Designing a minibinder against a Rhizobium Sce7726 family protein

The binder covered a largely helical surface of its target, a Sce7726 family protein from Rhizobium, together with neighbouring strands and loops. This surface mixed aromatic and aliphatic side chains with polar and charged ones. The binder had 93 residues and faced it with its second and third helices. All structures and outcomes here were computed, and none was measured in an experiment.

Target sequence: MTLTNDPIIRKVIRQRLATTHDGQDAVIVDELRVGRGSARIDVAVVNGLIDGFEIKSDKDTLERLERQAMLYGEIADRMTLVVGERHLDEAVQLIPDWWSVILARPHGESCRLRSLRKGHRNRSLSAWALVNMLERQELMTLLSIHSLQKGASRKIFSELADTATSGIKAKDIASFVKHVLKVRATFEVLHGRSAFARAAIICGPSSQGAGLL

Starting binder: MKEEYEKLFEELFKELKKLQKRYVRILKEMKKNGGDGPAIKKIVDEFFKRAYRIFIKALEKSGVNDEDFYKELFKRAKKVGRSFVKKFEEFLK

The predicted pose of the binder on its target:
């Protein structure tokens, strides 16, 4: 293999994150929705912080990267660009300085990762963007916790979001959103494990699902 | 951990157990009517979606905005969720 692709890099980065966070109270999330679904972070770790990873393999384009960086910077505490060598110089110019950079190079039928730049924690989170990661019921819960639920059942989502960002400290919004995402993602992971176990049973005794849980 | 948090967790998990019993009953009836693997998966998916909504509603009722409460909630959600997976797997034998 002479060029990296998204699936190969994604497999390697997910394996590294699983090892790094083994035994920790963290959840690894694929395709974390941002901006009401207008963009998705390729891989995120939720563990008191939102730690996002955006993949740009040798076979990807950079057309969307600058817009993605803007949207992700509104909600992620940390961002890492995982980039193929063909795109390294251009992609680094398109992302903010606070992003980390990992170079992915072909190695056999896989890739190797090399840290090129250690970023820092993002200081510019948007309460509005964070609220927009919530489902309506989750936002209603946030408002109720802060005694802002009066008339909320009649409001559209954007009006509820305005109420929240006007009446709740940004720190409290951020904490709520991160905990809710972690709980929601936990149930999604547990559901996936149940599906694997059930598939193993349907496939018969030659398939063992027990090791997957 | 505050004593009121434990009472909230007890009530929450009682509701989740009640929901699980209902869904085991639904699955039994579906199998009698010729339900298959995809149909069973759909019912289990619905259970976990409803279980999540029960967690969120308990947060609303509690009025708790406390990081230690959320950490404990997450730990217990993982443990209870694993118990539910085991129960559904035993049913599907």
């Amino acid at each position: 293999m002479t060029l990296t692709n998204d699936p190969i890099i994604r497999k390697v980065i997910r394996q590294r994150l699983a090892t790094t966070h083994d035994g920790q109270d963290a959840v690894i999330v694929d395709e974390l929705r941002v901006g009401r679904g207008s963009a998705r972070i390729d891989v995120a770790v939720v563990n008191g912080l939102i730690d996002g990873f955006e993949i740009k393999s040798d076979k990807d384009t950079l057309e969307r990267l600058e817009r993605q960086a803007m949207l992700y910077g509104e909600i992620a505490d940390r961002m890492t660009l995982v980039v193929g060598e063909r795109h390294l110089d251009e992609a680094v110019q398109l992302i903010p300085d606070w992003w980390s950079v990992i170079l992915a190079r072909p190695h056999g039928e896989s890739c190797r990762l090399r840290s090129l730049r250690k970023g820092h924690r993002n200081r510019s989170l948007s309460a509005w963007a964070l609220v927009n990661m919530l489902e309506r019921q989750e936002l209603m819960t946030l408002l109720s916790i802060h005694s802002l639920q009066k008339g909320a059942s009649r409001k559209i989502f954007s009006e509820l979001a305005d109420t929240a960002t006007s009446g709740i400290k940004a720190k409290d919004i951020a904490s709520f959103v991160k905990h809710v995402l972690k709980v929601r993602a936990t149930f999604e992971v547990l559901h996936g494990r149940s599906a694997f176990a059930r598939a193993a049973i349907i496939c018969g005794p030659s398939s063992q699902g027990a090791g997957l849980l | 951990m505050k004593e009121e948090y434990e009472k909230l967790f007890e009530e929450l998990f009682k509701e989740l157990k009640k929901l699980q019993k209902r869904y085991v009953r639904i699955l039994k009836e579906m199998k009698k009517n010729g339900g298959d693997g995809p149909a069973i998966k759909k019912i289990v998916d619905e259970f976990f979606k409803r279980a999540y909504r029960i967690f969120i509603k308990a947060l609303e009722k509690s009025g708790v905005n406390d990081e230690d409460f959320y950490k404990e909630l997450f730990k217990r959600a993982k443990k209870v969720g694993r118990s539910f997976v085991k129960k559904f797997e035993e049913f599907l034998k």

Each mutant was made from the best design so far and compared with it. Mutations always refer to the binder.

Per the model, binding after F74Y and A77Y moved downward. In the third helix, Phe74 had rested against the target's Asp25, Val27, Lys182 and Thr186, and Ala77 against its Phe187. The mutant could not be placed reliably. Both mutations added bulk where the chains already met, so crowding was plausible, but neither could be blamed individually.

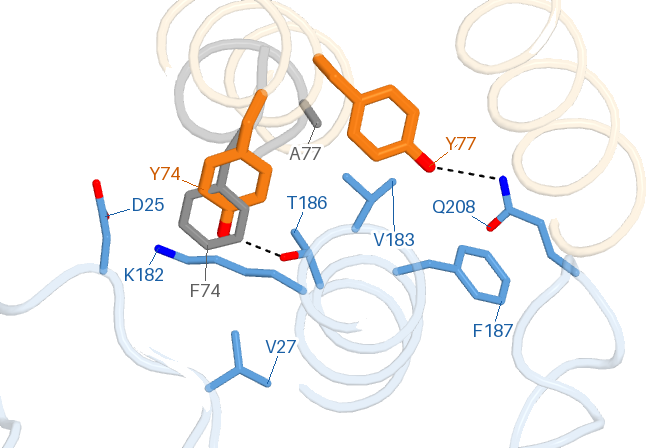
F74Y and A77Y near the target's Asp25, Val27, Thr186 and Phe187, with old side chains gray, new ones orange and target residues blue. The close-ups each come from a single predicted structure, whose polar contacts are dashed; the text counts only contacts that most of the models share.

Mutant Y52F showed diminished predicted binding. Tyr52, in the second helix, had lain against the target's Val183, Arg184 and Phe187 and hydrogen-bonded to its Glu138. With phenylalanine, the model found no trustworthy arrangement. Since only a hydroxyl was removed, the bond to Glu138 probably helped anchor the binder.

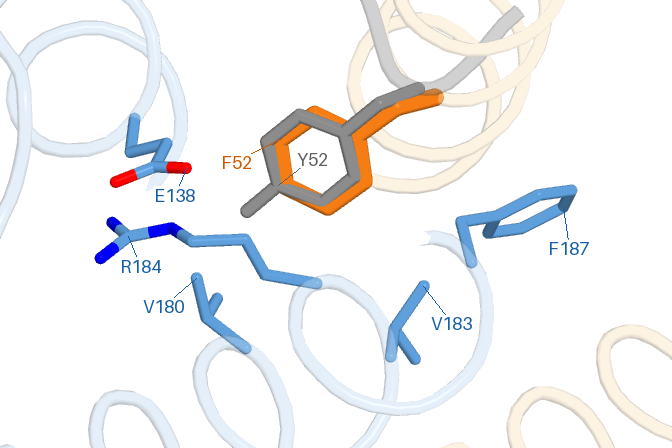
Y52F near the target's Glu138, Val183, Arg184 and Phe187.

The computed verdict on K57R and G63L was essentially unchanged binding. Arginine, like lysine, only grazed the target's Gln137, while Leu63 in a binder loop brushed its Ser144 and Ile145. The binder's Glu67 gained a hydrogen bond to the target's His179, without evident benefit.

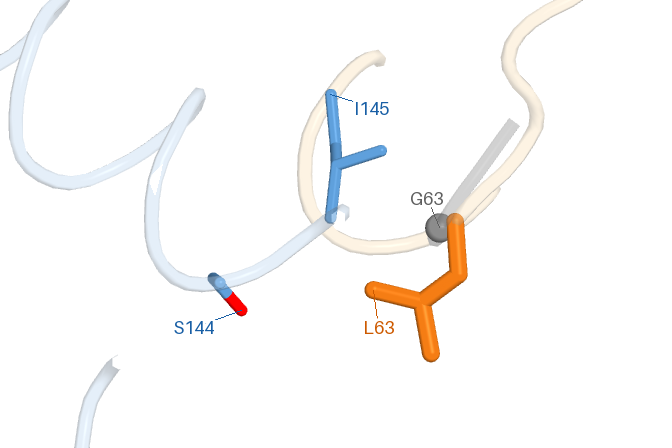
G63L beside the target's Ser144 and Ile145.

R53D roughly matched the best design so far in predicted binding. Arg53 in the second helix had skimmed the target's Gln137, and aspartate made no lasting contact, though the Glu67 bond reappeared. Tolerance of a charge reversal suggested that little depended on this side chain.

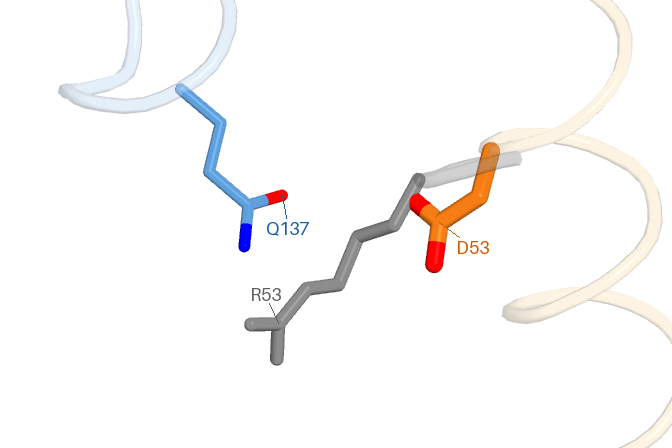
R53D near the target's Gln137.

Modelled binding after A51Q and F74L fell sharply. Ala51 had sat against the target's Phe187, and the mutant yielded no dependable complex. Glutamine may have been too large and polar beside that ring, or leucine may have filled the space around the target's Val27 less well than Phe74 had. The effects could not be separated.

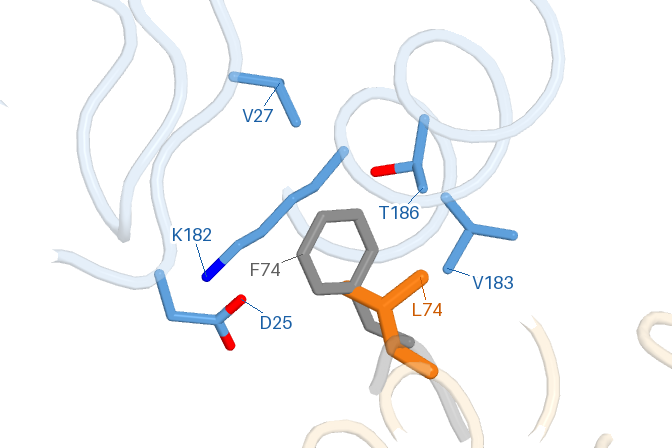
F74L near the target's Asp25, Val27, Lys182 and Thr186.

Mutant L92F largely preserved predicted binding. At the end of the third helix, leucine had touched the target's Arg198, whereas phenylalanine met its Phe196. Trading one peripheral contact for another apparently mattered little.

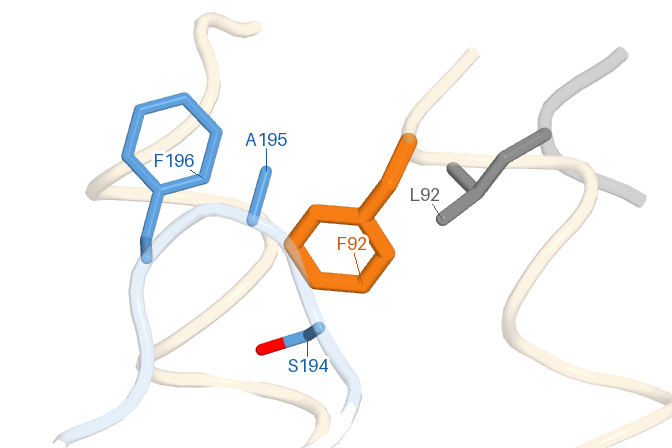
L92F near the target's Ser194, Ala195 and Phe196, with the old binder laid onto the new pose.

For R53H, the model's verdict was about the same binding. Histidine lay against the target's Gln137 and hydrogen-bonded to it, where arginine had hardly reached it. A bond at an interface's rim competes with water, which may explain why this one earned nothing.

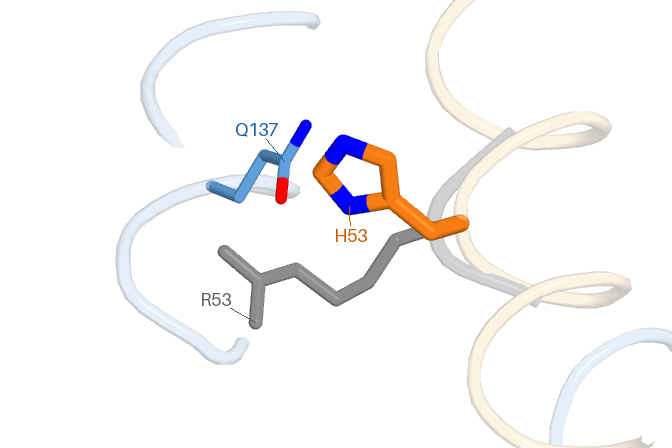
R53H beside the target's Gln137.

K7R stood about level with the best design so far in the prediction. This first-helix position kept its positive charge, and neither side chain engaged the target.

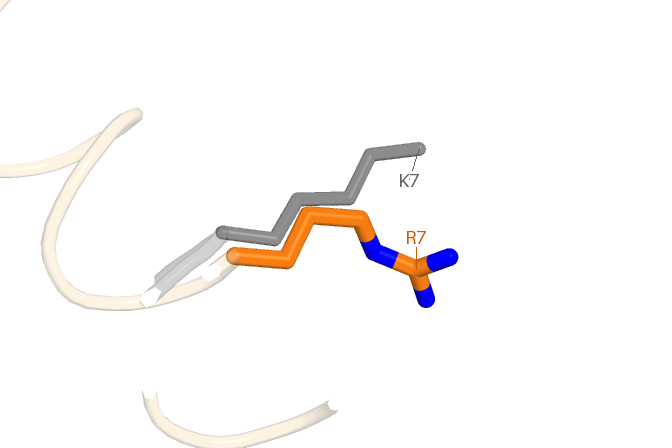
K7R, with no target residue close enough to be drawn.

Per the model, binding after F9L and G81R moved upward. Position 9 stayed clear of the target. In the third helix, Gly81 had only grazed the target's Leu190, whereas Arg81 reached its Thr186 and hydrogen-bonded to the backbone, as arginine's long, donor-rich side chain readily can.

The binder also shifted, losing contacts with the target's His191 and Ser194 and gaining hydrogen bonds to its Thr141, Ser144 and His179. Arg81 was the likelier cause, though Leu9 could have altered the binder's own packing. Both mutations were carried forward.

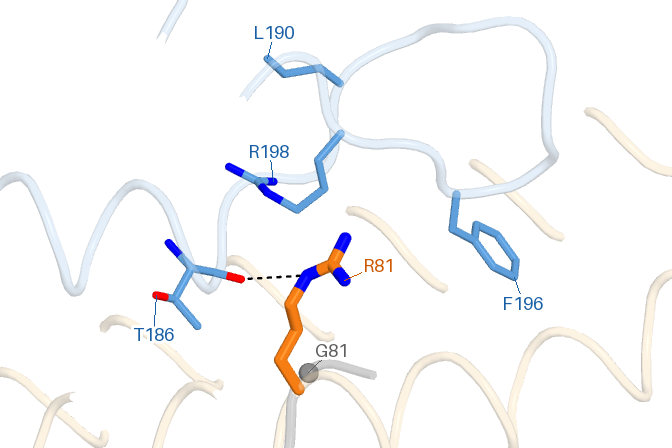
G81R near the target's Thr186, Leu190, Phe196 and Arg198.

Mutant Y52H with F84Y showed greatly diminished predicted binding. Phe84 had made no persistent target contact, and the mutant's placement was too uncertain to read. Histidine, being shorter than tyrosine, might have failed to reach the target's Glu138 or cover its Val183 and Phe187. That fitted the Y52F result, although F84Y could have contributed.

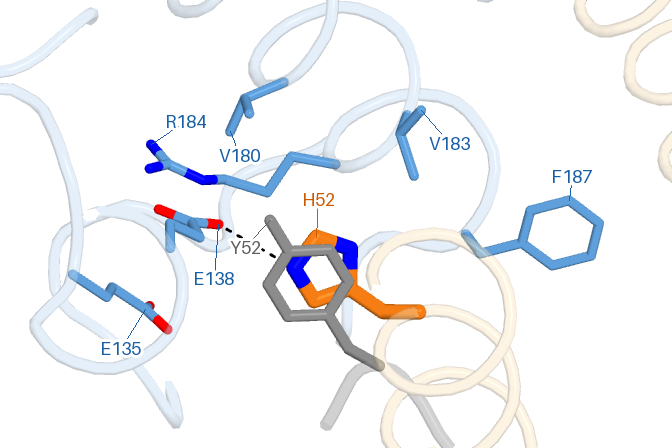
Y52H near the target's Glu138, Val183, Arg184 and Phe187.

The predicted verdict on V44I and I56L was improved binding. In the second helix, Ile44 kept valine's contact with the target's Phe196. Leu56 still lay against the target's Gln137 and Glu138, but a backbone hydrogen bond to its Thr141 disappeared, as did another between the binder's Glu60 and the target's Ser144. The contacts did not explain the gain, although leucine generally suits helices better than isoleucine. Both mutations were kept.

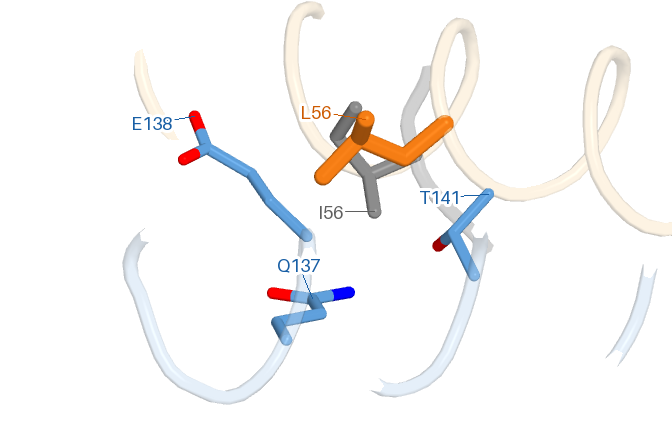
I56L beside the target's Gln137, Glu138 and Thr141.

L73H outperformed the best design so far by a large predicted margin. Leu73, in the third helix, had not held on to the target. Histidine settled against the target's His179 and Val183 and hydrogen-bonded to His179, while the binder's Glu67 lost its bond to that residue. The binder's Leu59 also moved from the target's Thr141 and Ile145 toward His179. A ring able both to pack and to hydrogen-bond apparently suited this partly polar site, and His73 was carried forward.

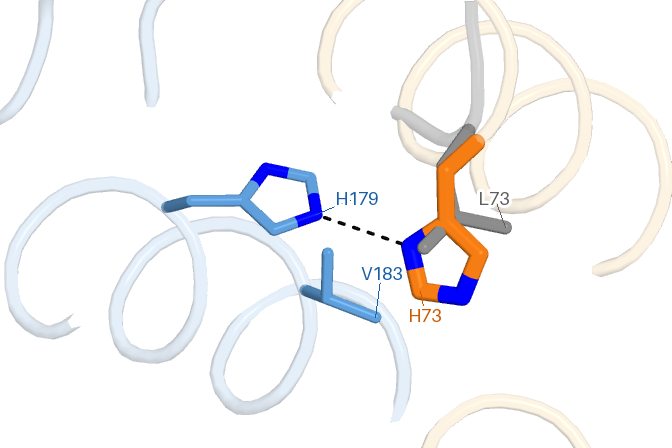
L73H beside the target's His179 and Val183.

Computed binding after L56Q and L59M dropped steeply. Leu56 had fitted against the target's Gln137, Glu138 and Thr141, which glutamine only brushed. Met59 kept leucine's contacts with the target's Phe176 and His179 and added Thr141 and Val180. Lost nonpolar packing at position 56 was a reasonable explanation, but neither mutation was tested alone.

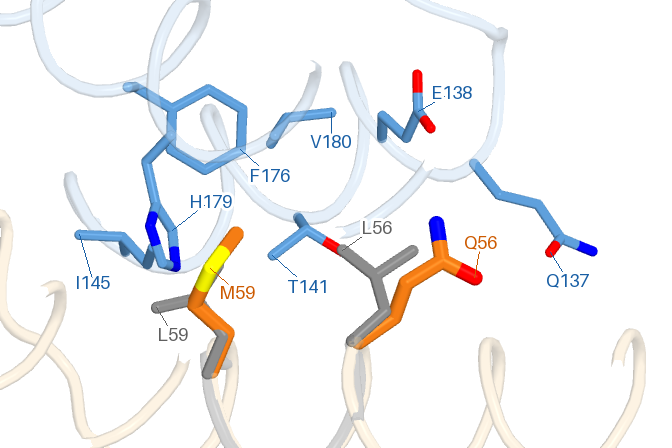
L56Q and L59M near the target's Gln137, Glu138, Thr141, Phe176 and His179.

Mutant R53K with K71Q left modelled binding about where it was. Lys53 loosened the contact with the target's Gln137, Gln71 gave up a faint one with its Asp25, and the binder's Phe55 slipped off the target's Val183. Position 53 again appeared permissive.

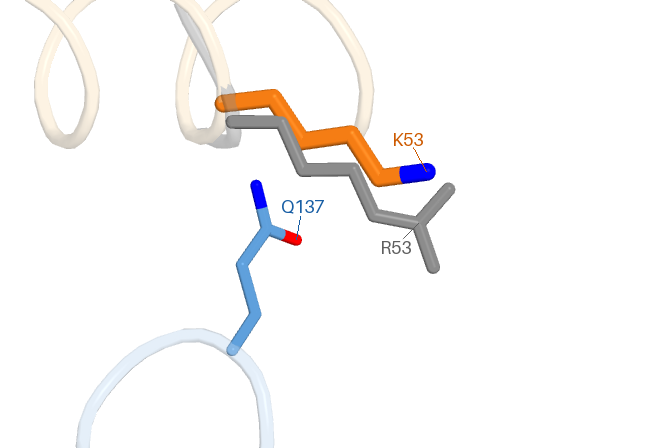
R53K near the target's Gln137.

The model's verdict on Y52F and F55V was reduced binding. Phe52 retained tyrosine's packing but could not hydrogen-bond to the target's Glu138. Val55 still touched the target's Phe187 but no longer its Val183. New packing by the binder's Leu59, Glu60 and Phe84 evidently did not compensate. Since Y52F had already hurt on its own, the cost of F55V remained uncertain.

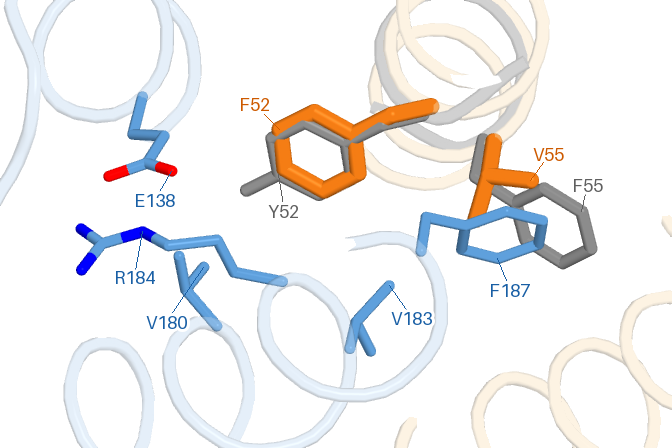
Y52F and F55V near the target's Glu138, Val183 and Phe187.

L59F was predicted to roughly equal the best design so far. The larger second-helix side chain added the target's Thr141 and Ile145 to existing contacts with its Phe176 and His179. However, the binder's Asn65 lost its hydrogen bond to the target's Asp172, and other bonds rearranged. Gains and losses may have cancelled.

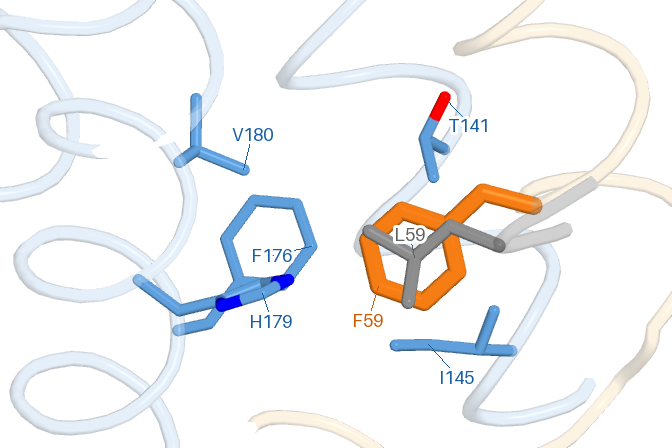
L59F among the target's Thr141, Ile145, Phe176 and His179.

Per the model, binding after F55R and L59F moved far downward. Arg55 still lay on the target's Val183 and Phe187 and hydrogen-bonded to its Thr186, while Phe59 touched only its His179. The binder's Asn65 switched from the target's Asp172 to His146. Because L59F alone had been neutral, the loss pointed to Arg55, at least in this pairing. One hydrogen bond probably could not repay placing a charge against a nonpolar patch.

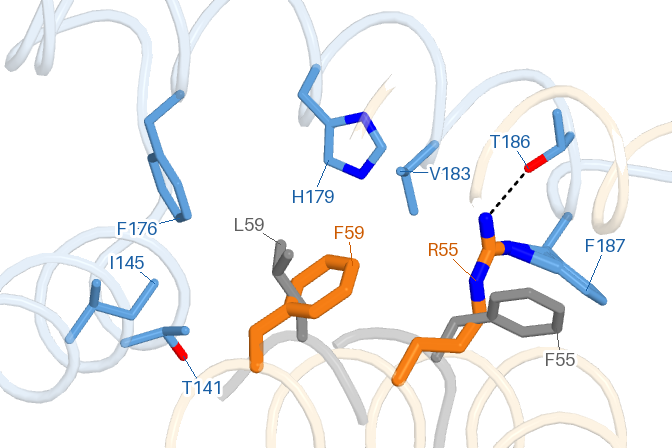
F55R and L59F near the target's His179, Val183, Thr186 and Phe187.

The best design overall carried F9L, V44I, I56L, L73H and G81R. Its predicted binding was far better than that of the start, and its interface was modelled with confidence.

Final binder: MKEEYEKLLEELFKELKKLQKRYVRILKEMKKNGGDGPAIKKIIDEFFKRAYRIFLKALEKSGVNDEDFYKEHFKRAKKVRRSFVKKFEEFLK

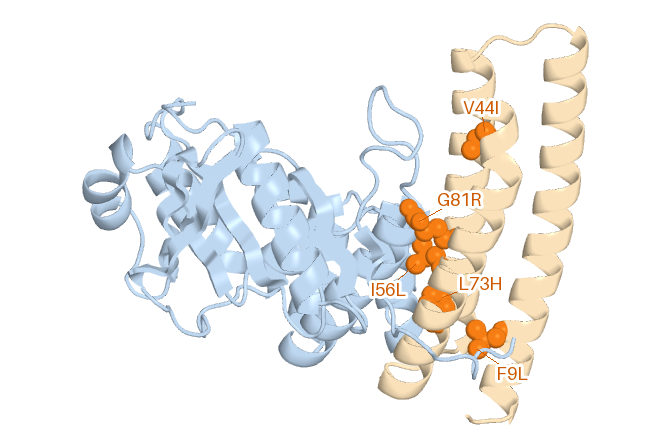
The final complex, with the target pale blue, the binder pale orange and side chains that differ from the start as orange spheres.

Taken together, the predictions favored nonpolar cover for the target's Val183 and Phe187, supplied by the binder's Phe48, Tyr52 and Phe55, with small alanines at 51 and 77. Around this core they favored precisely placed hydrogen bonds: binder Tyr52 to target Glu138, binder His73 to target His179, and probably binder Arg81 to the backbone of target Thr186. His73 gave the clearest gain from a single mutation. The preferred design also kept Leu56 against the target's Thr141 and Phe74 against its Val27, and accepted leucine or phenylalanine at 59, facing the target's Phe176.

The predictions disfavored removing the Tyr52 hydroxyl or putting a charge at binder position 55. On the weaker evidence of paired mutations, they also argued against enlarging 51 or 77, making 56 polar, or replacing Phe74. Changes at peripheral binder positions such as 53, 57, 63 and 92 brought no predicted benefit, even when they added a contact.